# Fitting a minibinder to a charged helical surface

How can a binder cover exposed hydrophobic side chains without stranding the charges around them? That was the problem on this largely helical site of a bacterial protein, the bacteriophage T5 Orf172 DNA-binding domain-containing protein. All structures and outcomes here were computed, not measured.

Target sequence: MLQSFGLYTPHFEFARADDYKARLLEIRARQKDAVKDGLAVTGNTTWSIDGSQTRGRKMVADIQKLLLRAFNAECDDIVEHVRYNNIESSEKRITASRDAISKLGQIMGIGITAGYYRMKIDELHLSFEWQQKKQQEKEEQREARAEMREAAKLAKELENERRKLEKEQSHYENALSKINEQLAAASDDEADAVRERKAQIEKQLEKIDAAFGDVEYREANQRAGYVYVISNIGAFGENVYKIGMTRRLDPMDRIDELGDASVPFKFDDHAMIFSDDAPKLEAALHNAFADKKLNFVNQRREFFNVSLEEIKQVVRDNFDKSVEFVEIPPAEQYRESLLLREASEVHA

Starting binder, 93 residues: MSEEYREALSAAFKKLVRDFNDSSRFRYLGDHFTEDDIENLSDEFDEFMKEFLANGENGRKMFEFFLELFKFLLNQPKRRRRRRRDDDDDDDD

Predicted complex (target, then binder):
Amino acid sequence: MLQSFGLYTPHFEFARADDYKARLLEIRARQKDAVKDGLAVTGNTTWSIDGSQTRGRKMVADIQKLLLRAFNAECDDIVEHVRYNNIESSEKRITASRDAISKLGQIMGIGITAGYYRMKIDELHLSFEWQQKKQQEKEEQREARAEMREAAKLAKELENERRKLEKEQSHYENALSKINEQLAAASDDEADAVRERKAQIEKQLEKIDAAFGDVEYREANQRAGYVYVISNIGAFGENVYKIGMTRRLDPMDRIDELGDASVPFKFDDHAMIFSDDAPKLEAALHNAFADKKLNFVNQRREFFNVSLEEIKQVVRDNFDKSVEFVEIPPAEQYRESLLLREASEVHA
Amino acid sequence: MSEEYREALSAAFKKLVRDFNDSSRFRYLGDHFTEDDIENLSDEFDEFMKEFLANGENGRKMFEFFLELFKFLLNQPKRRRRRRRDDDDDDDD
């Protein structure tokens, strides 16, 4: 969970980003009230200069204002720039600022109060935790939308396939009716040829019936799909593979989409494994290579620095059917780019 | 101390306070210095410099305080310019 950032323990355990935001606004209002009420900073109220308490109090008040402003400016800067990699150091910087200001103001009894200091620490953690919760909610919404889009794409593909099968079935049913008429009228010399064509038509109808069963199976089993093993040697080099899954009827549509967004070359497929439980097979592969992820910071990045032989072994251990792998990726655009680059260098 | 030197130090102190004030966030209006506040601080510094030779441990302590305050103001972080957000890369709203 994003709220648990390795060793960071959240100070506030609100369920929603809006709750963090509301408390953050509240703590900032309390800080403003503390300044107005004289509760943010201490000062020696009996301070005098050359016997004048009026001069002494004025100096204390003016220096209080200056030092408090310095503290507020430092804390605001720290809070604005807090990130998951600096939260502990940010807290120490606020503490150091309080200590430096209280040491500087000591001669006049000036220091940051414990209550005001705590409000700044709370603001730091509220701001950080609000940002993290908001990002978590955005990611969850994005994932839900992506899941809905994939379900809609599959539903559309199944509808299109059903329509194609219905059209083909109607075509062959009409052909069967006509061939039965021909058979009834056929001479003995022609009957064997007509029967053979009838058998061919019946064989096609059996294939169509099986294809209807496949459509019904995919409609009923939402876990069925493809686990893919793909590479992009032009973008990532050798021995870097993306391992993911898709429920699409044509899994290459998914691979093509991955190639459109962020890489200079298209992905090459090494294996496309149909599984009745694609999430289970994908998880087995991801677990086997958890220590070989390319990006440990974002575990949703599904690239692994492994050999194809290592992938083959995990598939053999976790899948009950043989899988044929493509050993050498075509990488057509990458290889063509190398050839064009070499030709340009020879003529230079 | 010469009057010319004291006036230069007071002008430098006033500039440091103003620069610090200008580098702060403007959203916390309750903790902003007004121009009057800056003038008052400058005047207090100037009066103290006139009296710093008033001799003894308290004069020395106040001189050391203002030196440390001056040093503190010189080391304050500058206002950070907000980096432009790239909204063209965000597909999700």

Each variant was built on, and compared with, the current lead. Residues belong to the binder unless marked as the target's.

## 1. p.Asn58Gln/p.Arg79Gly

Neither Asn58 in helix 3 nor loop residue Arg79 had a steady target contact. Predicted binding improved, making this the current lead. Gln58 hydrogen-bonded to the backbone of target Ser48, plausibly through its longer reach. Gly79 made no lasting contact, though its contribution could not be separated.

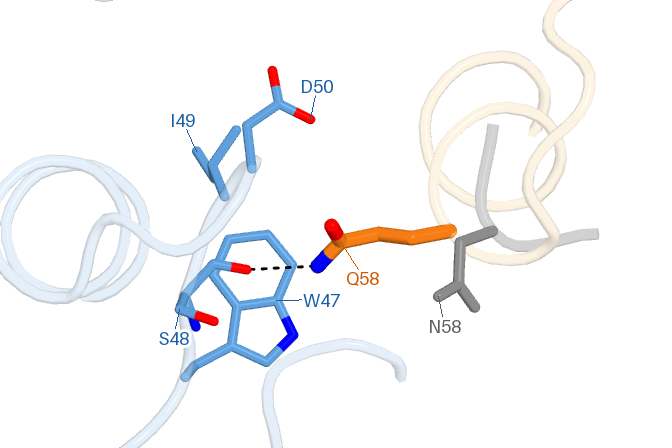
p.Asn58Gln near target Trp47, Ser48, Ile49 and Asp50, with the old side chain gray, the new orange and the target blue. The close-ups each come from a single predicted structure, whose polar contacts are dashed; the description keeps to bonds found in a majority of the models.

## 2. p.Tyr28Phe/p.Leu69Ile

Loop residue Tyr28 grazed target Lys32, while Leu69 in helix 3 brushed target Ile63, Leu66, Leu67 and Leu104. Predicted binding was sharply reduced. Phe28 packed against target Lys32 and Ile69 against target Leu104, but the binder shifted and Phe20 and Asn21 lost contacts with target Arg69. The missing hydroxyl or the new β-branch may have disturbed the fit.

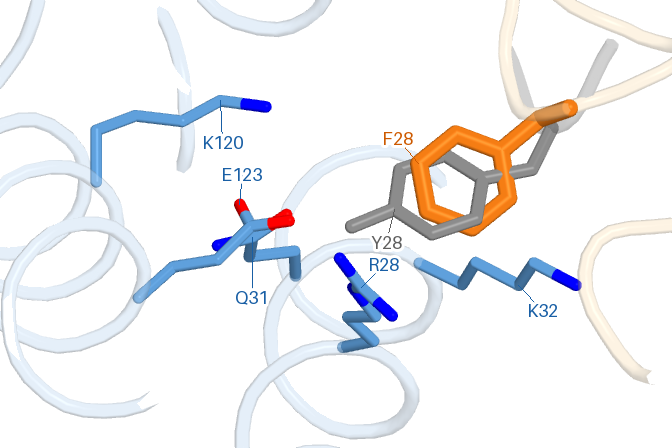
p.Tyr28Phe with target Arg28, Gln31, Lys32, Lys120 and Glu123.

## 3. p.Arg27Lys/p.Asp31Thr

In the loop between helices 1 and 2, Arg27 formed a salt bridge with target Asp76, and Asp31 skimmed target Lys65 and Arg69. Predicted binding was essentially unchanged, so the current lead stayed. Lys27 preserved the bridge. Thr31 packed against target Leu68 and Arg69, adding a backbone hydrogen bond to the latter, but losses at Val17, Leu29 and His32 perhaps offset this.

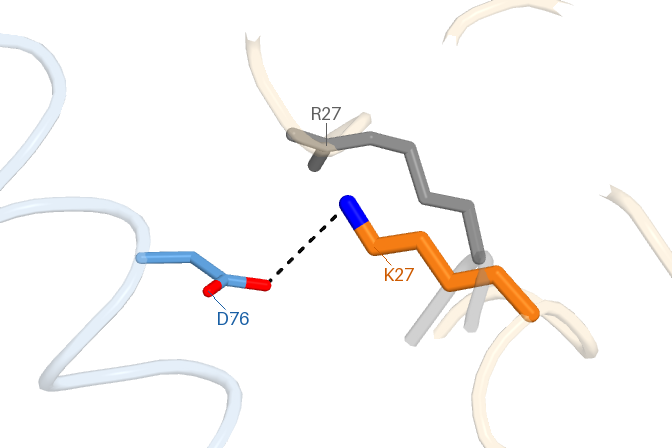
p.Arg27Lys beside target Asp76.

## 4. p.Leu41Tyr/p.Phe72Val

Leu41 in helix 2 rested on target Met59 and Ile63, and Phe72 in helix 3 covered target Leu67, Ala70, Ile101 and Leu104. The pair greatly reduced predicted binding, leaving no reliable pose. Tyrosine may have crowded its site, or valine fallen short of the hydrophobic patch.

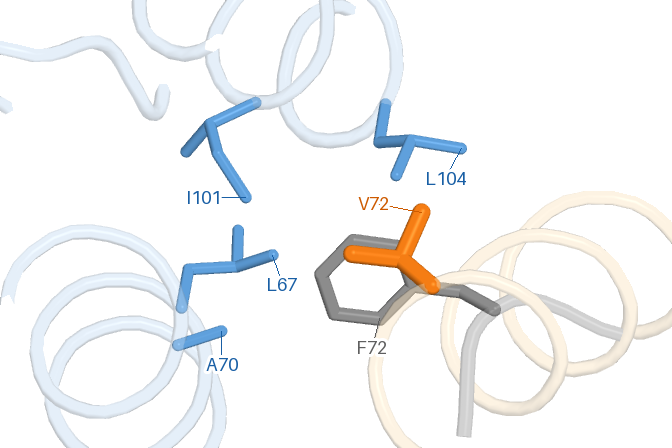
p.Phe72Val with target Leu67, Ala70, Ile101 and Leu104.

## 5. p.Arg25Phe/p.Glu47Ala

Loop residue Arg25 paired with target Glu80, and Glu47 in helix 2 with target Arg55. Predicted binding was much reduced, and the binder could not be placed with confidence. Neither replacement could form a salt bridge, a likely cost.

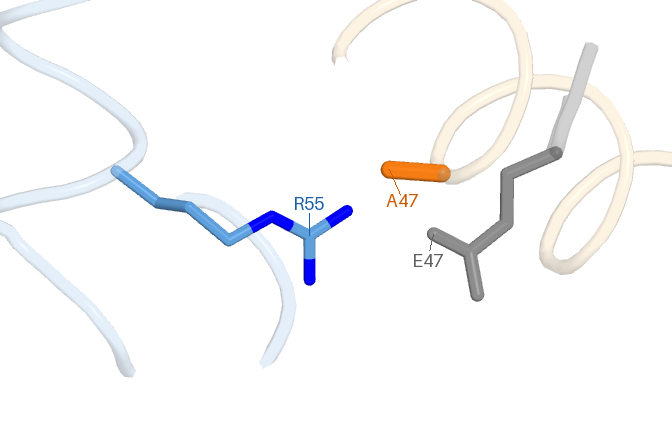
p.Glu47Ala near target Arg55, overlaid on the earlier pose.

## 6. p.Phe20Tyr/p.Arg84Met

Phe20 in helix 1 lay against target Leu66, Arg69 and Ala70, while tail residue Arg84 had no stable partner. With predicted binding about level, neither edit was kept. Tyr20 retained the same packing, suggesting that the ring mattered more than the hydroxyl, and Met84 stayed unengaged.

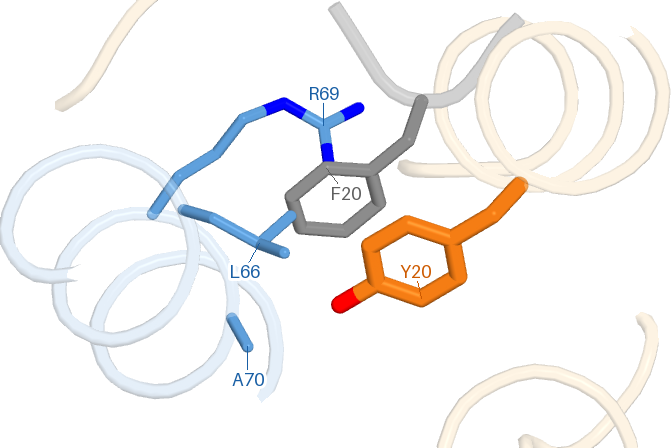
p.Phe20Tyr against target Leu66, Arg69 and Ala70.

## 7. p.Phe26Leu/p.Leu73Met

Loop residue Phe26 packed against target Arg69 and Ala73, and Leu73 in helix 3 against target Leu66. A large reduction in predicted binding followed. Both replacements kept those partners, and Leu26 added target Asn72. Arg27 lost its bridge to target Asp76, but that also happened in variant 6, so the contacts did not explain the drop.

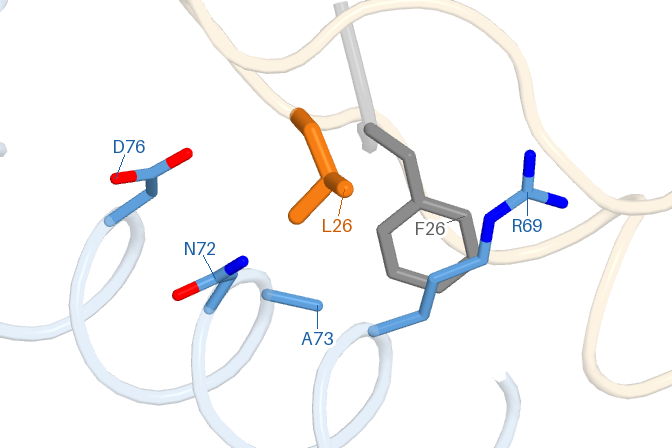
p.Phe26Leu with target Arg69, Asn72, Ala73 and Asp76.

## 8. p.Asp31Thr/p.Arg83Gln

Asp31 only skimmed target Lys65 and Arg69, and tail residue Arg83 had no steady contact. Predicted binding improved, and both edits entered the current lead. Thr31 packed against target Lys65, Leu68 and Arg69, its methyl group probably suiting their hydrocarbon portions. Gln83 found no partner, while Gln76 gained a hydrogen bond to target Glu74. Since Thr31 brought no net gain in variant 3, it could not take sole credit.

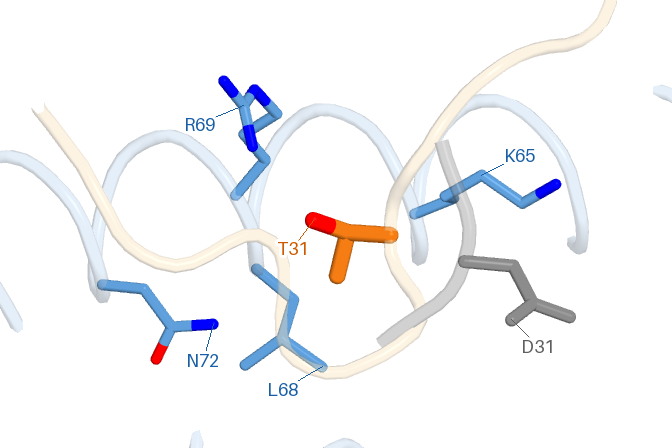
p.Asp31Thr with target Lys65, Leu68, Arg69 and Asn72, the old binder overlaid on the new pose.

## 9. p.Arg27Asn/p.Phe72Lys

Arg27 now bridged target Asp76 and Glu123 and hydrogen-bonded to target Gln31, but sat near the like charges of target Arg28 and Lys120. Phe72 still covered its hydrophobic patch. The edits improved predicted binding and were carried forward.

Asn27 kept a backbone hydrogen bond to target Asp76, giving up the salt bridges but possibly relieving repulsion. Lys72 still packed against target Ile101 and Leu104 and added a salt bridge to target Glu74. A long hydrocarbon stem with a charged tip seemed to suit this boundary, offering reach that valine lacked.

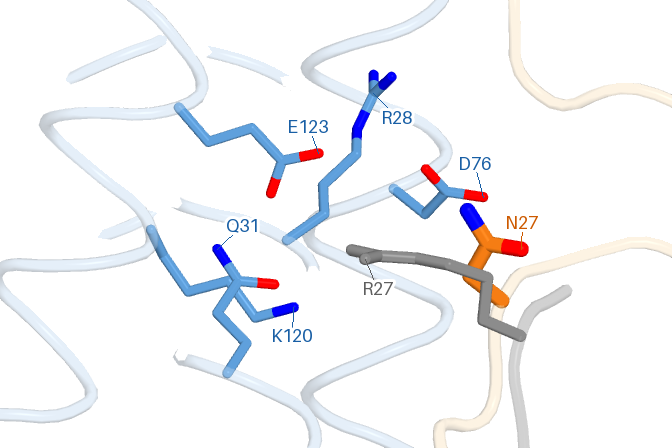
p.Arg27Asn among target Arg28, Gln31, Asp76, Lys120 and Glu123.

## 10. p.Phe33Leu/p.Asp43Gln

Loop residue Phe33 lay against target Asp62, Lys65 and Leu66, whereas Asp43 in helix 2 had no regular partner. Predicted binding hardly moved, and the current lead stood. Leu33 kept the same partners, apparently supplying enough hydrophobic bulk, although His32 lost its hydrogen bonds. Gln43 made no steady contact.

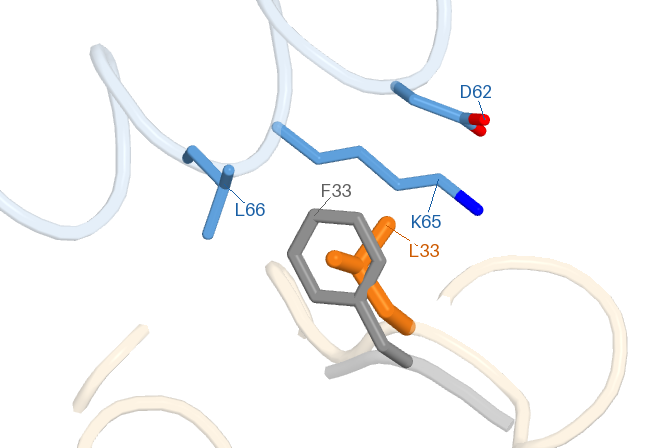
p.Phe33Leu against target Asp62, Lys65 and Leu66.

## 11. p.Asn27Lys/p.Glu68Arg

Asn27 had its backbone hydrogen bond to target Asp76, and Glu68 in helix 3 grazed target Leu104. Predicted binding was heavily reduced, with no trustworthy pose. Added positive charge might have been responsible, but Lys27 had been tolerated in variant 3, casting suspicion on Arg68 or the changed background.

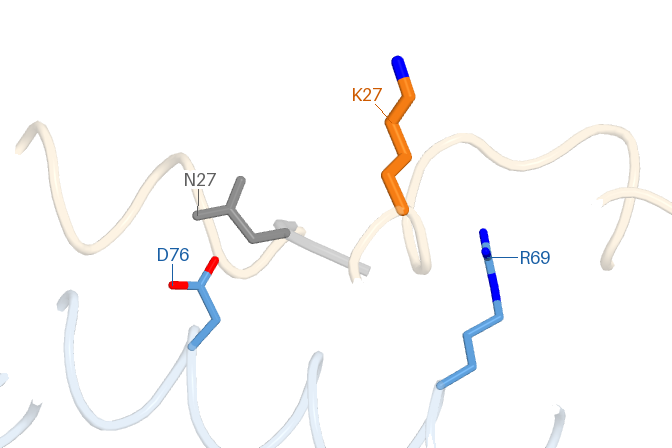
p.Asn27Lys near target Arg69 and Asp76, overlaid on the earlier pose.

## 12. p.His32Arg/p.Gly79Lys

Loop residue His32 hydrogen-bonded to target Arg69 and, through the backbone, to target Lys65; Gly79 had no steady contact. This variant showed greatly reduced predicted binding. Arg32 kept only the backbone bond, Lys79 found no partner, and Asn27 lost its bond to target Asp76. A positive charge beside basic target residues may have unsettled the loop.

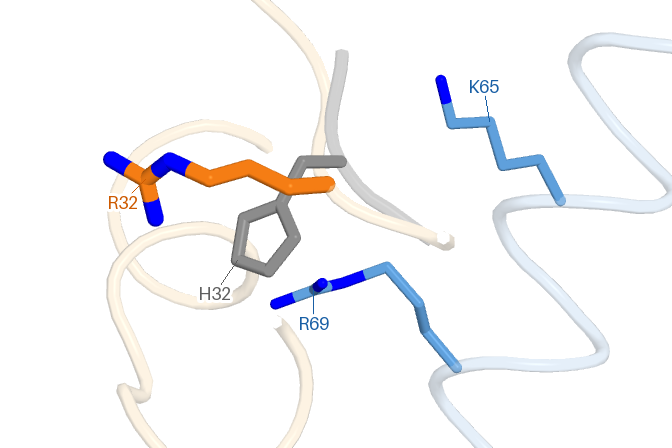
p.His32Arg beside target Lys65 and Arg69.

## 13. p.Tyr28Ile/p.Lys61Arg

Tyr28 now packed against target Arg69 and Ala73, with a backbone hydrogen bond to target Asn72. Lys61 in helix 3 brushed target Ile107. Predicted binding fell steeply, and no dependable pose emerged. Together with variant 2, this hinted at a preference for tyrosine, though neither variant isolated it.

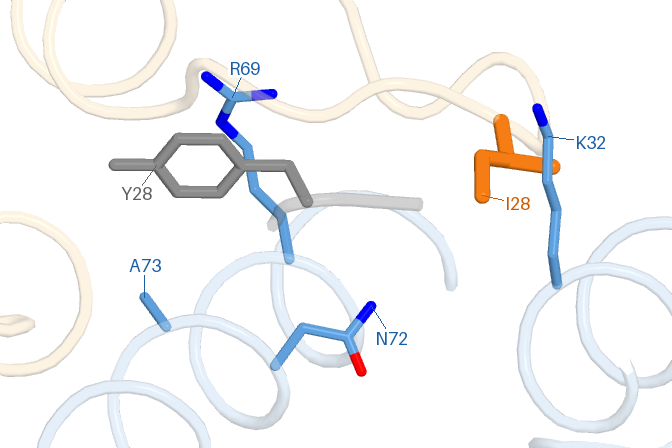
p.Tyr28Ile near target Lys32, Arg69, Asn72 and Ala73, overlaid on the earlier pose.

## 14. p.Phe33Leu/p.Glu51Arg

Phe33 contacted target Asp62, Lys65 and Leu66, while Glu51 in helix 2 sat near the like charge of target Asp50. The result was a large reduction in predicted binding and an uncertain pose. Leu33 had been tolerated in variant 10, making Arg51 the likelier cause. It may have been repelled by target Arg55, the starting partner of Glu51.

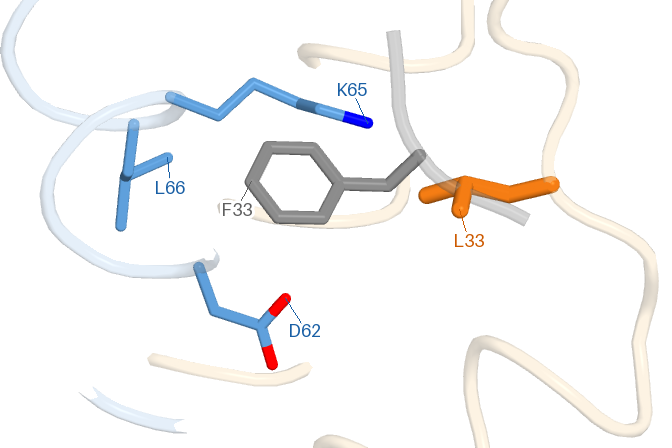
p.Phe33Leu near target Asp62, Lys65 and Leu66, overlaid on the earlier pose.

## 15. p.Arg25Phe/p.Leu29Met

Arg25 bridged to target Glu80, and nearby Leu29 packed against target Gln31 and Lys32. Predicted binding was severely reduced, without a credible pose. Phe25 was shared with variant 5, pointing toward the lost salt bridge without clearing Met29.

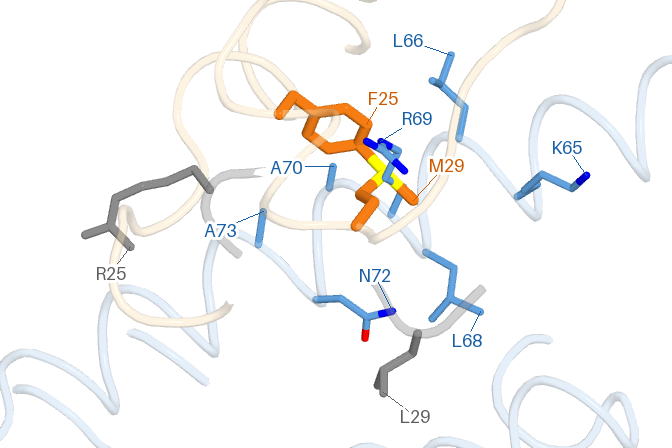
p.Leu29Met and p.Arg25Phe with target Lys65, Leu66, Leu68, Arg69, Ala70, Asn72 and Ala73, overlaid on the earlier pose.

## 16. p.Asp22Glu/p.Gln58Val

Asp22 in helix 1 lightly touched target Arg69, and Gln58 by now only grazed target Trp47 and Ser48. These edits strongly reduced predicted binding and left the pose unresolved. Such faint contacts explained little, though valine's low helix propensity may have contributed.

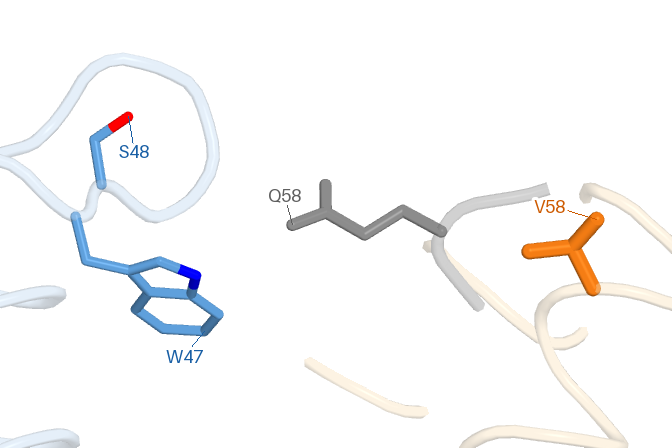
p.Gln58Val near target Trp47 and Ser48, overlaid on the earlier pose.

## What this target wants

The best design was variant 9, carrying p.Arg27Asn/p.Asp31Thr/p.Asn58Gln/p.Phe72Lys/p.Arg79Gly/p.Arg83Gln. Its interface was modelled with confidence, and predicted binding was greatly improved over the start.

Final sequence: MSEEYREALSAAFKKLVRDFNDSSRFNYLGTHFTEDDIENLSDEFDEFMKEFLANGEQGRKMFEFFLELFKKLLNQPKGRRRQRRDDDDDDDD

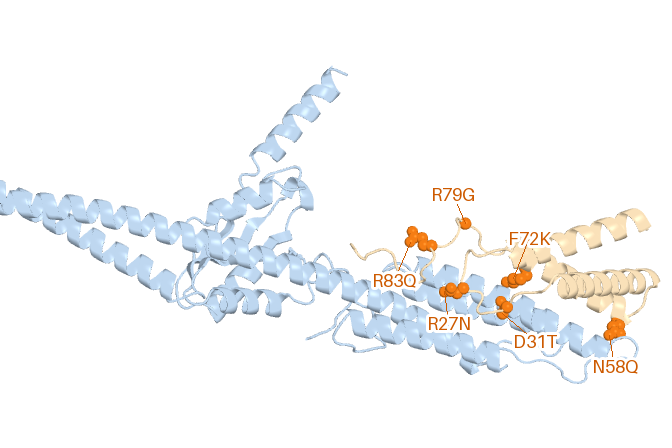
The final complex, with the target pale blue, the binder pale orange and changed side chains as orange spheres.

The predictions favored a hydrophobic center. Phe20, Phe33, Leu69 and Leu73 covered target Leu66, while Met62 and Phe65, both untested, together covered target Trp47, Ile63, Leu104, Ile107 and Met108. Tyrosine was tolerated at position 20, as was leucine at 33 in one pairing.

Along the target helix from Lys65 to Asp76, they favored aromatic Phe26 and Tyr28 with neutral, polar Asn27, Thr31 and His32, a loop held partly by backbone hydrogen bonds. At the rim, they favored Arg25 opposite target Glu80, Lys72 reaching target Glu74, and acidic helix 2 residues near target Arg55 and Lys58.

Because edits came in pairs, the cautions remained inferences. The predictions argued against removing Arg25, replacing Phe26 or Tyr28, putting valine at 58 or 72, and introducing arginine at 32, 51 or 68.